A protein surface that mixes acidic, basic and aromatic side chains poses a difficult problem: a binder must cover the nonpolar patches while giving charged groups a substitute for the water they lose. One such site, built from strands and loops, lies on an AA1-like domain-containing protein from Botryosphaeriaceae, the target here for a nanobody.

Target sequence: MYLPTVLAGFFALSAVAMPLSSLEPRDLKCARPGDCNRLLDFTISTPRGNDGQIKVDFTIWDDNKATNATTTCSASWKAGTDGWPQQYTTCDDDEFEWSFSKFNSATEWHMEAAHGYLDSPNFYVRSFFNGTAVDADFKCETDATGTRECSLKPDRVINLRWYASIA

Starting nanobody: EVQLVESGGGLVQTGDSLRLSCAASGSIDGIDYMAWFRQAPGKQRELVARVLSDDTAQYADFAKVRFTISRDTAKQTVYLQMSSLRPEDTAVYYCAVRQGFNYYWGQGTQVTVSS

The two are predicted to dock like this:
């Protein structure tokens, strides 16, 4: 069953509207299309104690000129366990895959991502990206049930830099 | 079409250096970048490094420290300087160019690093 990508149109507009003032010199390593995959609208919720599921939702954008693709990705696992994706798992677009190669907390982790695409009409490439998120990237709120919701600060993206390709 | 000729491969010992060369000829206008790939037995072919038309060099992480890509624009030749070679660098090394919508590949040159 094909799930509709209802948020894809809304997401694409959000990605294009990023203000320049939030792109400090430290983001220069993503200067060219395809140098990075970008995580947008990353949200993670953590239940009080270990009572429930940790849930993560985000969008990956590969601005490579050959593809310029976006997809949504998600996971959930039982709180208090090491149940996060530790091996590549697919996004809604199965040409995108990701994992947490390290998961210290909701706001401190390292992600691996992979994206397969046609670099030219008859040349398929699989490129690999990774990056780190830290507490300073997020804003967090706790609701009345004790559920902690963390999302990226306004106009913040997490960059996953290119480091390898196979073809 | 572009023809590519690699040279400089061979058998070396751990810790040695080698310089690979790749000369491009034919219809060479409009080359987007030139690159080195390598393929070890039983493994997928992987990008080592590429140099863009503005001479920007990009490296896979395994190659960043020990390998240097460069080109001589007048000769349309790309080089891969490999230093501190290790047995895991043993592979066939391929030169490639992207020109518009096409990729062109050389025949490959064998590099073998013995312990």
């Amino acid at each position: 069953m094909y799930l509709p990508t209802v948020l894809a149109g809304f997401f694409a507009l959000s990605a294009v509207a990023m203000p320049l003032s939030s792109l400090e010199p430290r983001d220069l390593k993503c200067a060219r299309p395809g140098d990075c995959n970008r995580l947008l609208d990353f949200t993670i919720s953590t239940p009080r104690g270990n009572d429930g599921q940790i849930k993560v939702d985000f969008t990956i954008w590969d601005d490579n000129k050959a593809t310029n693709a976006t997809t949504t990705c998600s996971a959930s696992w039982k709180a208090g366990t090491d149940g996060w994706p530790q091996q590549y798992t697919t996004c809604d677009d199965d040409e995108f895959e990701w994992s947490f190669s390290k998961f210290n907390s909701a706001t401190e982790w390292h992600m691996e991502a992979a994206h397969g695409y046609l670099d030219s009409p008859n040349f398929y490439v699989r490129s690999f990206f990774n990056g780190t998120a830290v507490d300073a990237d997020f804003k967090c709120e706790t609701d009345a049930t004790g559920t902690r919701e963390c999302s990226l600060k306004p106009d913040r993206v997490i960059n996953l830099r290119w480091y390898a390709s196979i073809a | 079409e572009v023809q590519l000729v690699e040279s400089g491969g061979g058998l070396v010992q751990t810790g040695d250096s080698l310089r690979l060369s790749c000369a491009a000829s034919g219809s060479i206008d409009g080359i987007d970048y030139m690159a080195w790939f390598r393929q070890a037995p039983g493994k997928q072919r992987e990008l080592v490094a590429r140099v863009l038309s503005d001479d920007t060099a990009q490296y896979a992480d395994f190659a960043k420290v020990r390998f240097t890509i460069s080109r001589d624009t007048a000769k349309q030749t790309v080089y891969l300087q490999m230093s501190s070679l290790r047995p895991e660098d043993t592979a066939v090394y391929y030169c490639a160019v992207r020109q518009g919508f096409n990729y062109y590949w050389g025949q490959g040159t064998q590099v073998t690093v013995s312990s």

All structures and judgments about binding below came from computation, not from experiment. Residues are numbered sequentially along each chain, without an antibody numbering scheme.

In the starting model, binder residues Y33, R98 and Y103 gathered around target D119, while the binder's CDR2 loop met target R32 and D35. Framework residues R45, L47 and D61 made backbone hydrogen bonds with target A167, S165 and Y163, respectively. This nanobody was the initial working design, and each mutant was made from, and compared with, the working design of the moment.

The change Y103R, in CDR3, made the nanobody far less likely to bind, by the model. The tyrosine had hydrogen-bonded to target D119 and rested against target F123. Arginine might in principle pair with the aspartate, but the mutant could not be placed reliably on the target. A long, charged side chain may have been a poor neighbor for the phenyl ring.

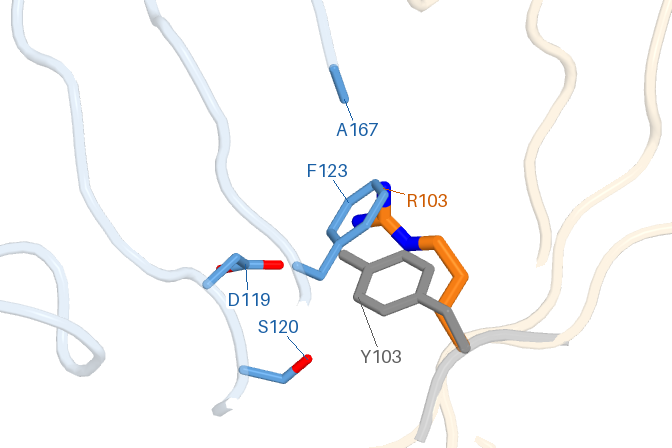
Y103R is overlaid on the earlier pose, with the old side chain in gray, the new one in orange, and target D119, S120, F123 and A167 in blue. Each close-up shows one of several predicted models, with close polar atoms joined by dashes; the discussion ignores those that don't recur across predictions.

With D54G, in CDR2, predicted binding became much less likely. The aspartate had formed a salt bridge with target R32, and the mutant had no dependable bound arrangement. Glycine removes the charge and loosens the backbone, and either effect could have contributed.

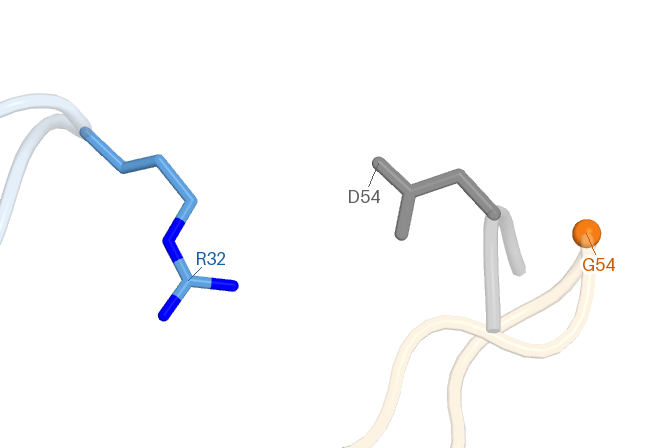
The D54G change is shown beside target R32.

The model also rated Q58E, in the same loop, far less likely to bind. Glutamine had hydrogen-bonded to target D35, whereas glutamate set a negative charge beside it. Because the two side chains are nearly the same shape, the probable cause was the exchange of a hydrogen-bond donor for a repelling carboxylate.

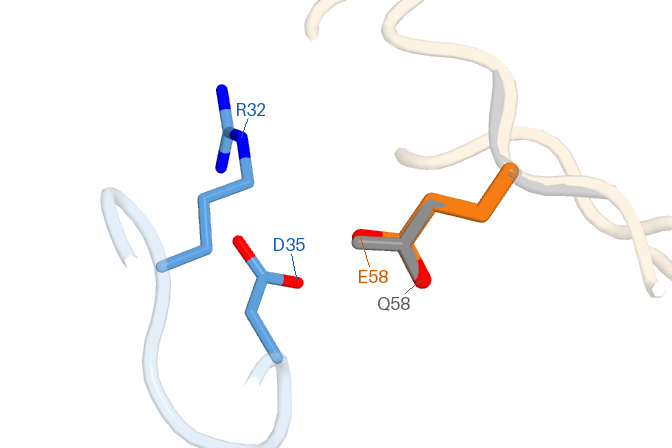
Q58E appears near target R32 and D35, with the old binder overlaid on the new pose.

R98W, in CDR3, sharply lowered the computed likelihood of binding. Arginine had held target D119 through a salt bridge and a hydrogen bond to its backbone. No trustworthy complex emerged with tryptophan, whose rigid, neutral ring presumably suited this acidic spot poorly.

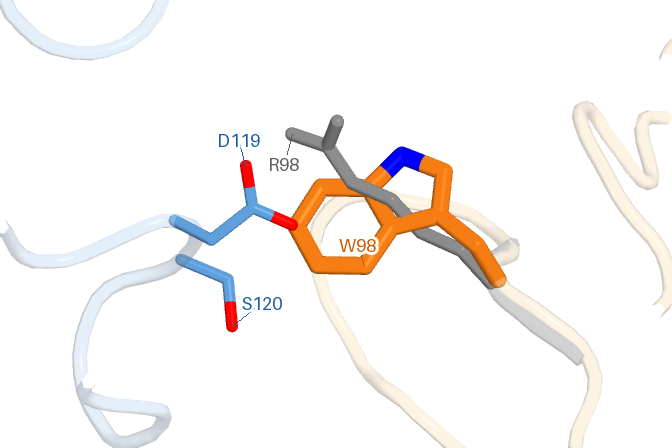
R98W is laid onto the earlier pose, next to target D119 and S120.

The CDR2 mutant D55G was less likely to bind, by the model. Neither residue kept a consistent contact with the target, so contacts did not explain the loss. Glycine may have made the loop less well ordered.

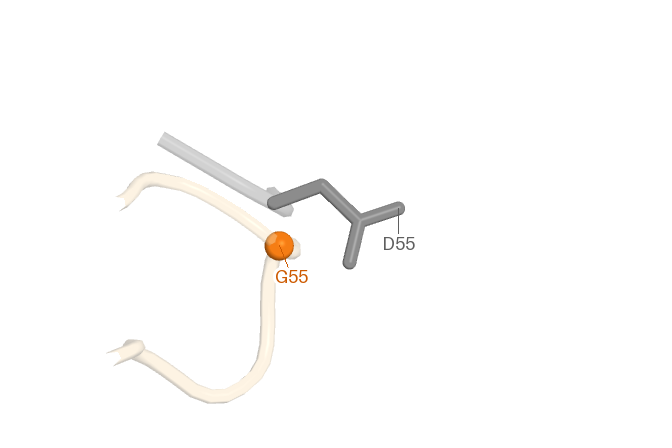
D55G is shown with no target residue close enough to be drawn.

Next door, D54Q left the nanobody much less likely to bind in the prediction. The salt bridge to target R32 was no longer possible, and the mutant's placement was uncertain. Since polar glutamine fared poorly just as glycine had, the negative charge appeared to be what mattered here.

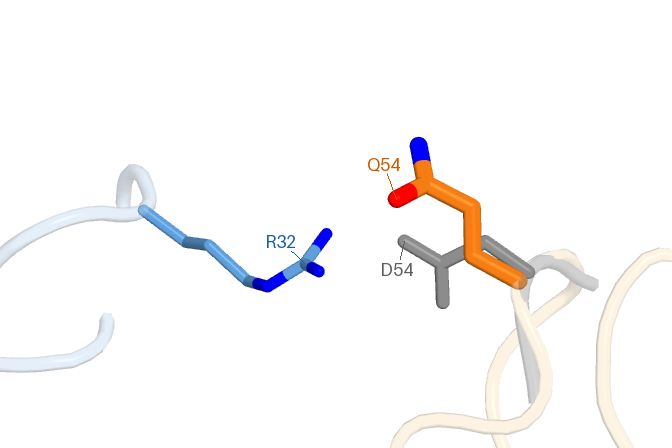
D54Q is superimposed on the earlier pose beside target R32.

The CDR3 change R98K made binding far more likely, by the model. Lysine lay against target D119, without arginine's salt bridge or backbone hydrogen bond in this structure. The gains appeared elsewhere: binder Y59 settled against target R26, and binder K64 formed a backbone hydrogen bond with R26 and a salt bridge with target D27. A smaller cation may have let the nanobody seat itself better against that loop. This mutant became the working design.

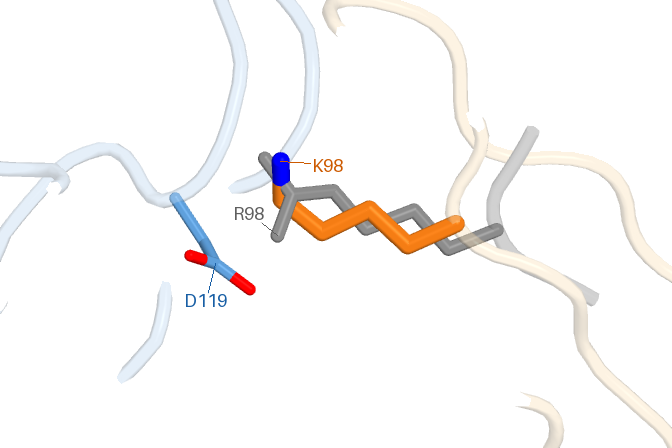
The R98K change is shown with target D119.

Adding N102W, also in CDR3, gave a mutant predicted to be far less likely to bind. Asparagine had no stable partner, while tryptophan leaned on target N122. Binder F101 gained a backbone hydrogen bond to target S120, and binder Y103 met target D119, but the salt bridge from binder K64 to target D27 disappeared. The bulky ring may have disturbed the overall fit despite its local gains.

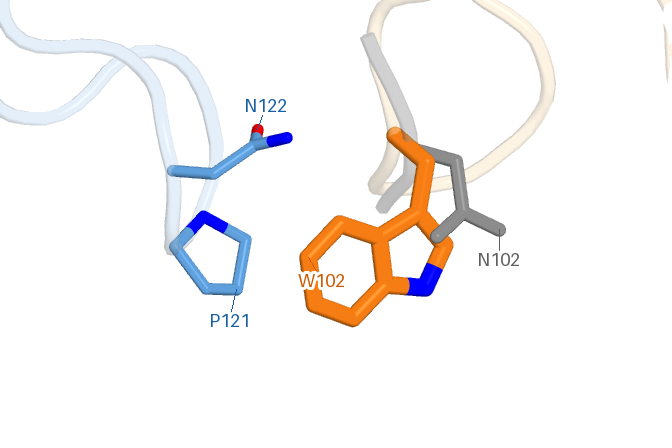
N102W is drawn alongside target P121 and N122.

Y103A left the modelled likelihood of binding about the same. In the working design, tyrosine lay against target F123; alanine kept that contact and added a backbone hydrogen bond to target N122. Binder F37 and R45 gained contacts with target A167, perhaps offsetting the loss of the links from binder K64 to target D27 and binder T68 to target R26. The ring seemed dispensable in this setting, but the change was not kept.

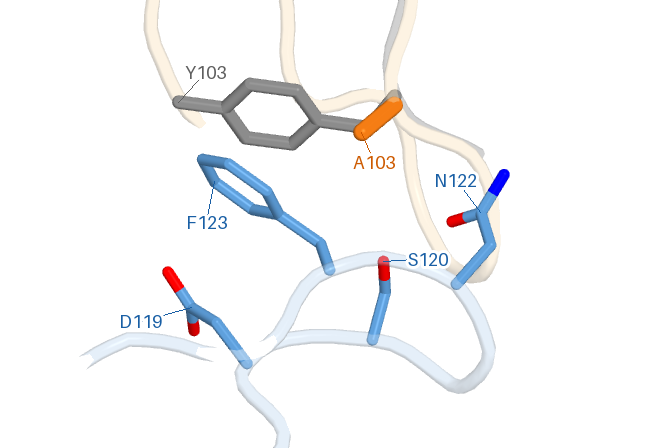
Y103A is shown among target D119, S120, N122 and F123.

In CDR1, Y33D produced a mutant about as likely to bind as the working design, by the model. Tyrosine's hydrogen bond to target D119 vanished, and aspartate found no lasting partner. Binder D54 lost its salt bridge to target R32, and binder Y59 and K64 lost contacts with target R26. In exchange, binder F37, Q58 and F101 gained contacts with target A167, R32 and S120, respectively. These shifts apparently balanced, and Y33 stayed.

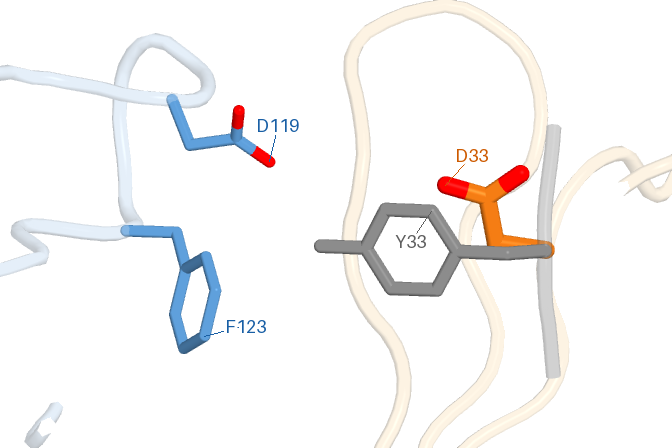
Y33D appears with target D119 and F123.

With F101G, in CDR3, the nanobody was more likely to bind, by the model. Phenylalanine had rested on target P121, whereas glycine only grazed S120 and P121. Meanwhile, binder Y103 came to lie against target D119, and binder K64 against target E24. Removing the ring, or freeing the backbone, may have allowed a closer fit elsewhere. The working design now carried both R98K and F101G.

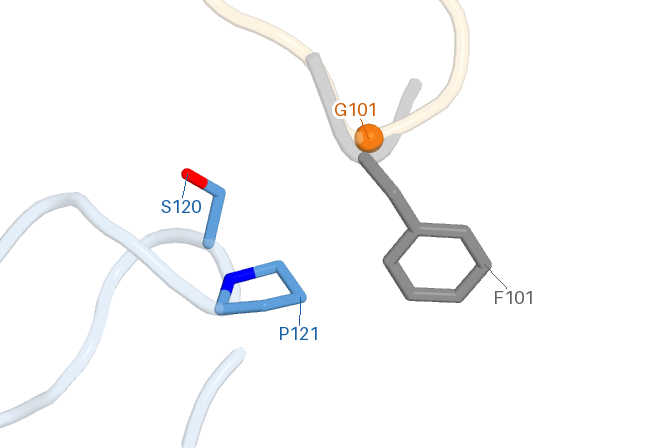
F101G is shown next to target S120 and P121.

On this background, Y103K caused a large fall in the predicted likelihood of binding. Tyrosine had hydrogen-bonded to target D119 and nestled against D119, S120 and F123; lysine retained only the F123 contact. Given the earlier results with arginine and alanine, a long cation here seemed a likelier culprit than loss of the ring alone, although the backgrounds differed.

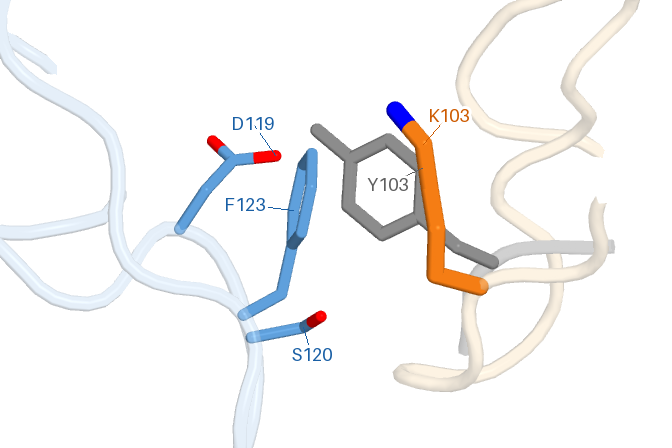
Y103K is drawn with target D119, S120 and F123.

The CDR2 change L52I made binding less likely in the model. Both isomers lay against target R32, but binder T56 lost its hydrogen bond to R32 and binder Q58 its contact with target L28. Isoleucine branches nearer the backbone and may have nudged the loop out of place. Relief of a close approach between like charges, binder D61 and target D27, evidently did not compensate.

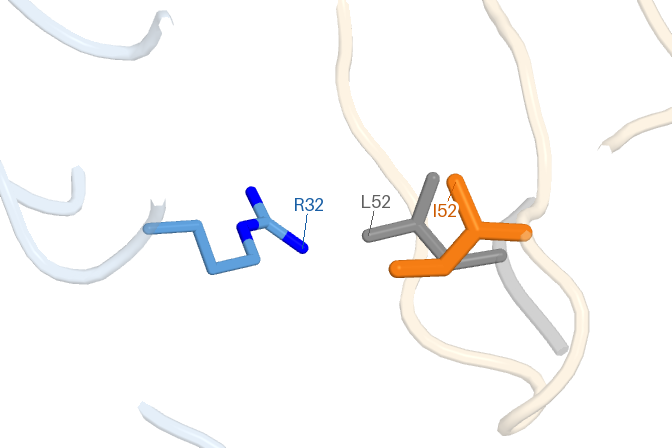
The L52I change is shown beside target R32.

At the same position, L52K was far less likely to bind, by the model. Leucine had offered target R32 a neutral surface, and with lysine no reliable complex was found. Repulsion between the two positive side chains was a plausible cause.

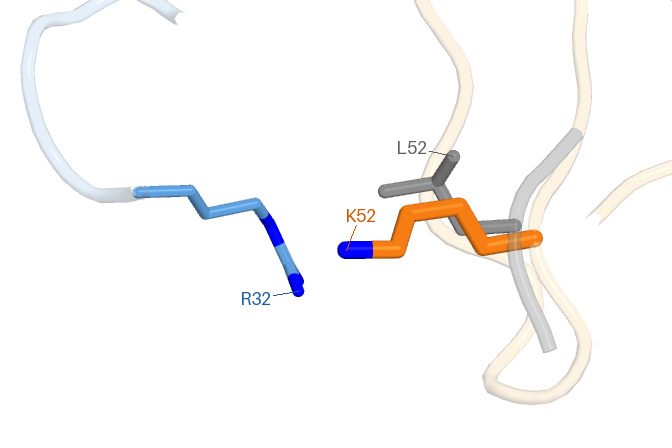
L52K is overlaid on the earlier pose near target R32.

Computed binding became less likely with Y59W, in CDR2. Tyrosine had pressed against target R26, but tryptophan merely brushed target W162. Binder K64 also lost its contact with target E24 and its backbone hydrogen bond to R26, while binder D61 was no longer close to target D27. The larger ring may have eased this part of the nanobody away from the target loop.

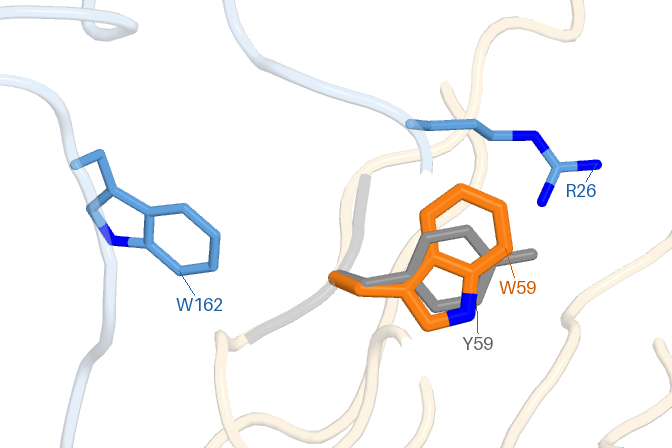
Y59W appears with target R26 and W162.

T56V, also in CDR2, made no appreciable difference to the predicted likelihood of binding. Valine, similar in shape to threonine, still lay against target R32 but could not hydrogen-bond through its side chain. Binder Q58 and Y59 lost contact with target L28 and R26, respectively, perhaps offset by the separation of binder D61 from target D27. The hydroxyl seemed inessential, and the change was not adopted.

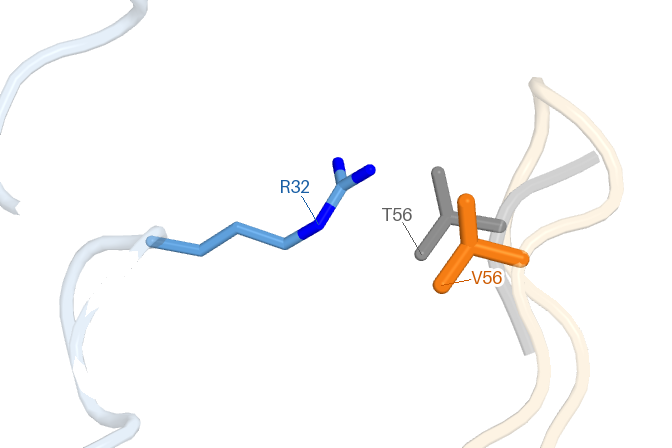
The T56V change is shown with target R32.

The best design overall carried R98K and F101G. By the model, it was far more likely to bind than the starting nanobody, and its interface was predicted with confidence.

Final nanobody: EVQLVESGGGLVQTGDSLRLSCAASGSIDGIDYMAWFRQAPGKQRELVARVLSDDTAQYADFAKVRFTISRDTAKQTVYLQMSSLRPEDTAVYYCAVKQGGNYYWGQGTQVTVSS

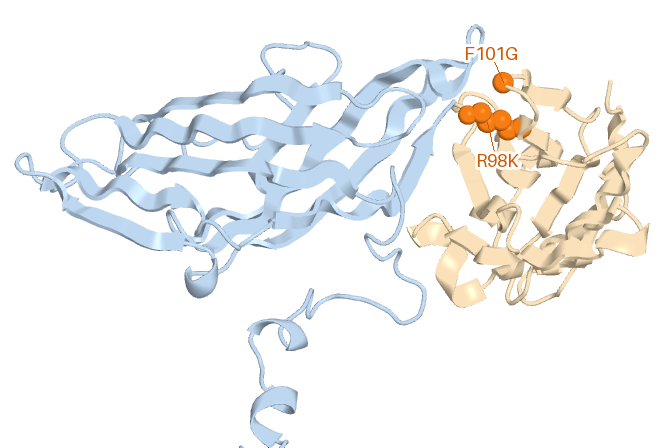
The whole final complex is shown with the target in pale blue, the binder in pale orange, and the side chains that differ from the start as orange spheres.

Around target D119, the predictions favored lysine at binder position 98 over arginine or tryptophan. In the final complex it formed a salt bridge with D119 and a hydrogen bond to its backbone, supported by binder Y33 and Y103. Nearby, they favored little bulk: glycine at 101, and asparagine over tryptophan at 102. Position 103, against target F123, accepted tyrosine or alanine, while arginine and lysine were strongly disfavored.

Around target R32 and D35, the preferred binder had an acid at 54, leucine at 52, threonine or valine at 56 and a neutral amide at 58, with aspartate rather than glycine at 55. Tyrosine suited position 59 better than tryptophan, joining framework K64, F67 and T68 at target R26. The framework backbone bonds to target Y163, S165 and A167 were present in both the starting and final models, though their importance was not tested. Overall, the predictions favored preserving this broad fit, avoiding added bulk in CDR3, and keeping new like charges away from target R32 and D35.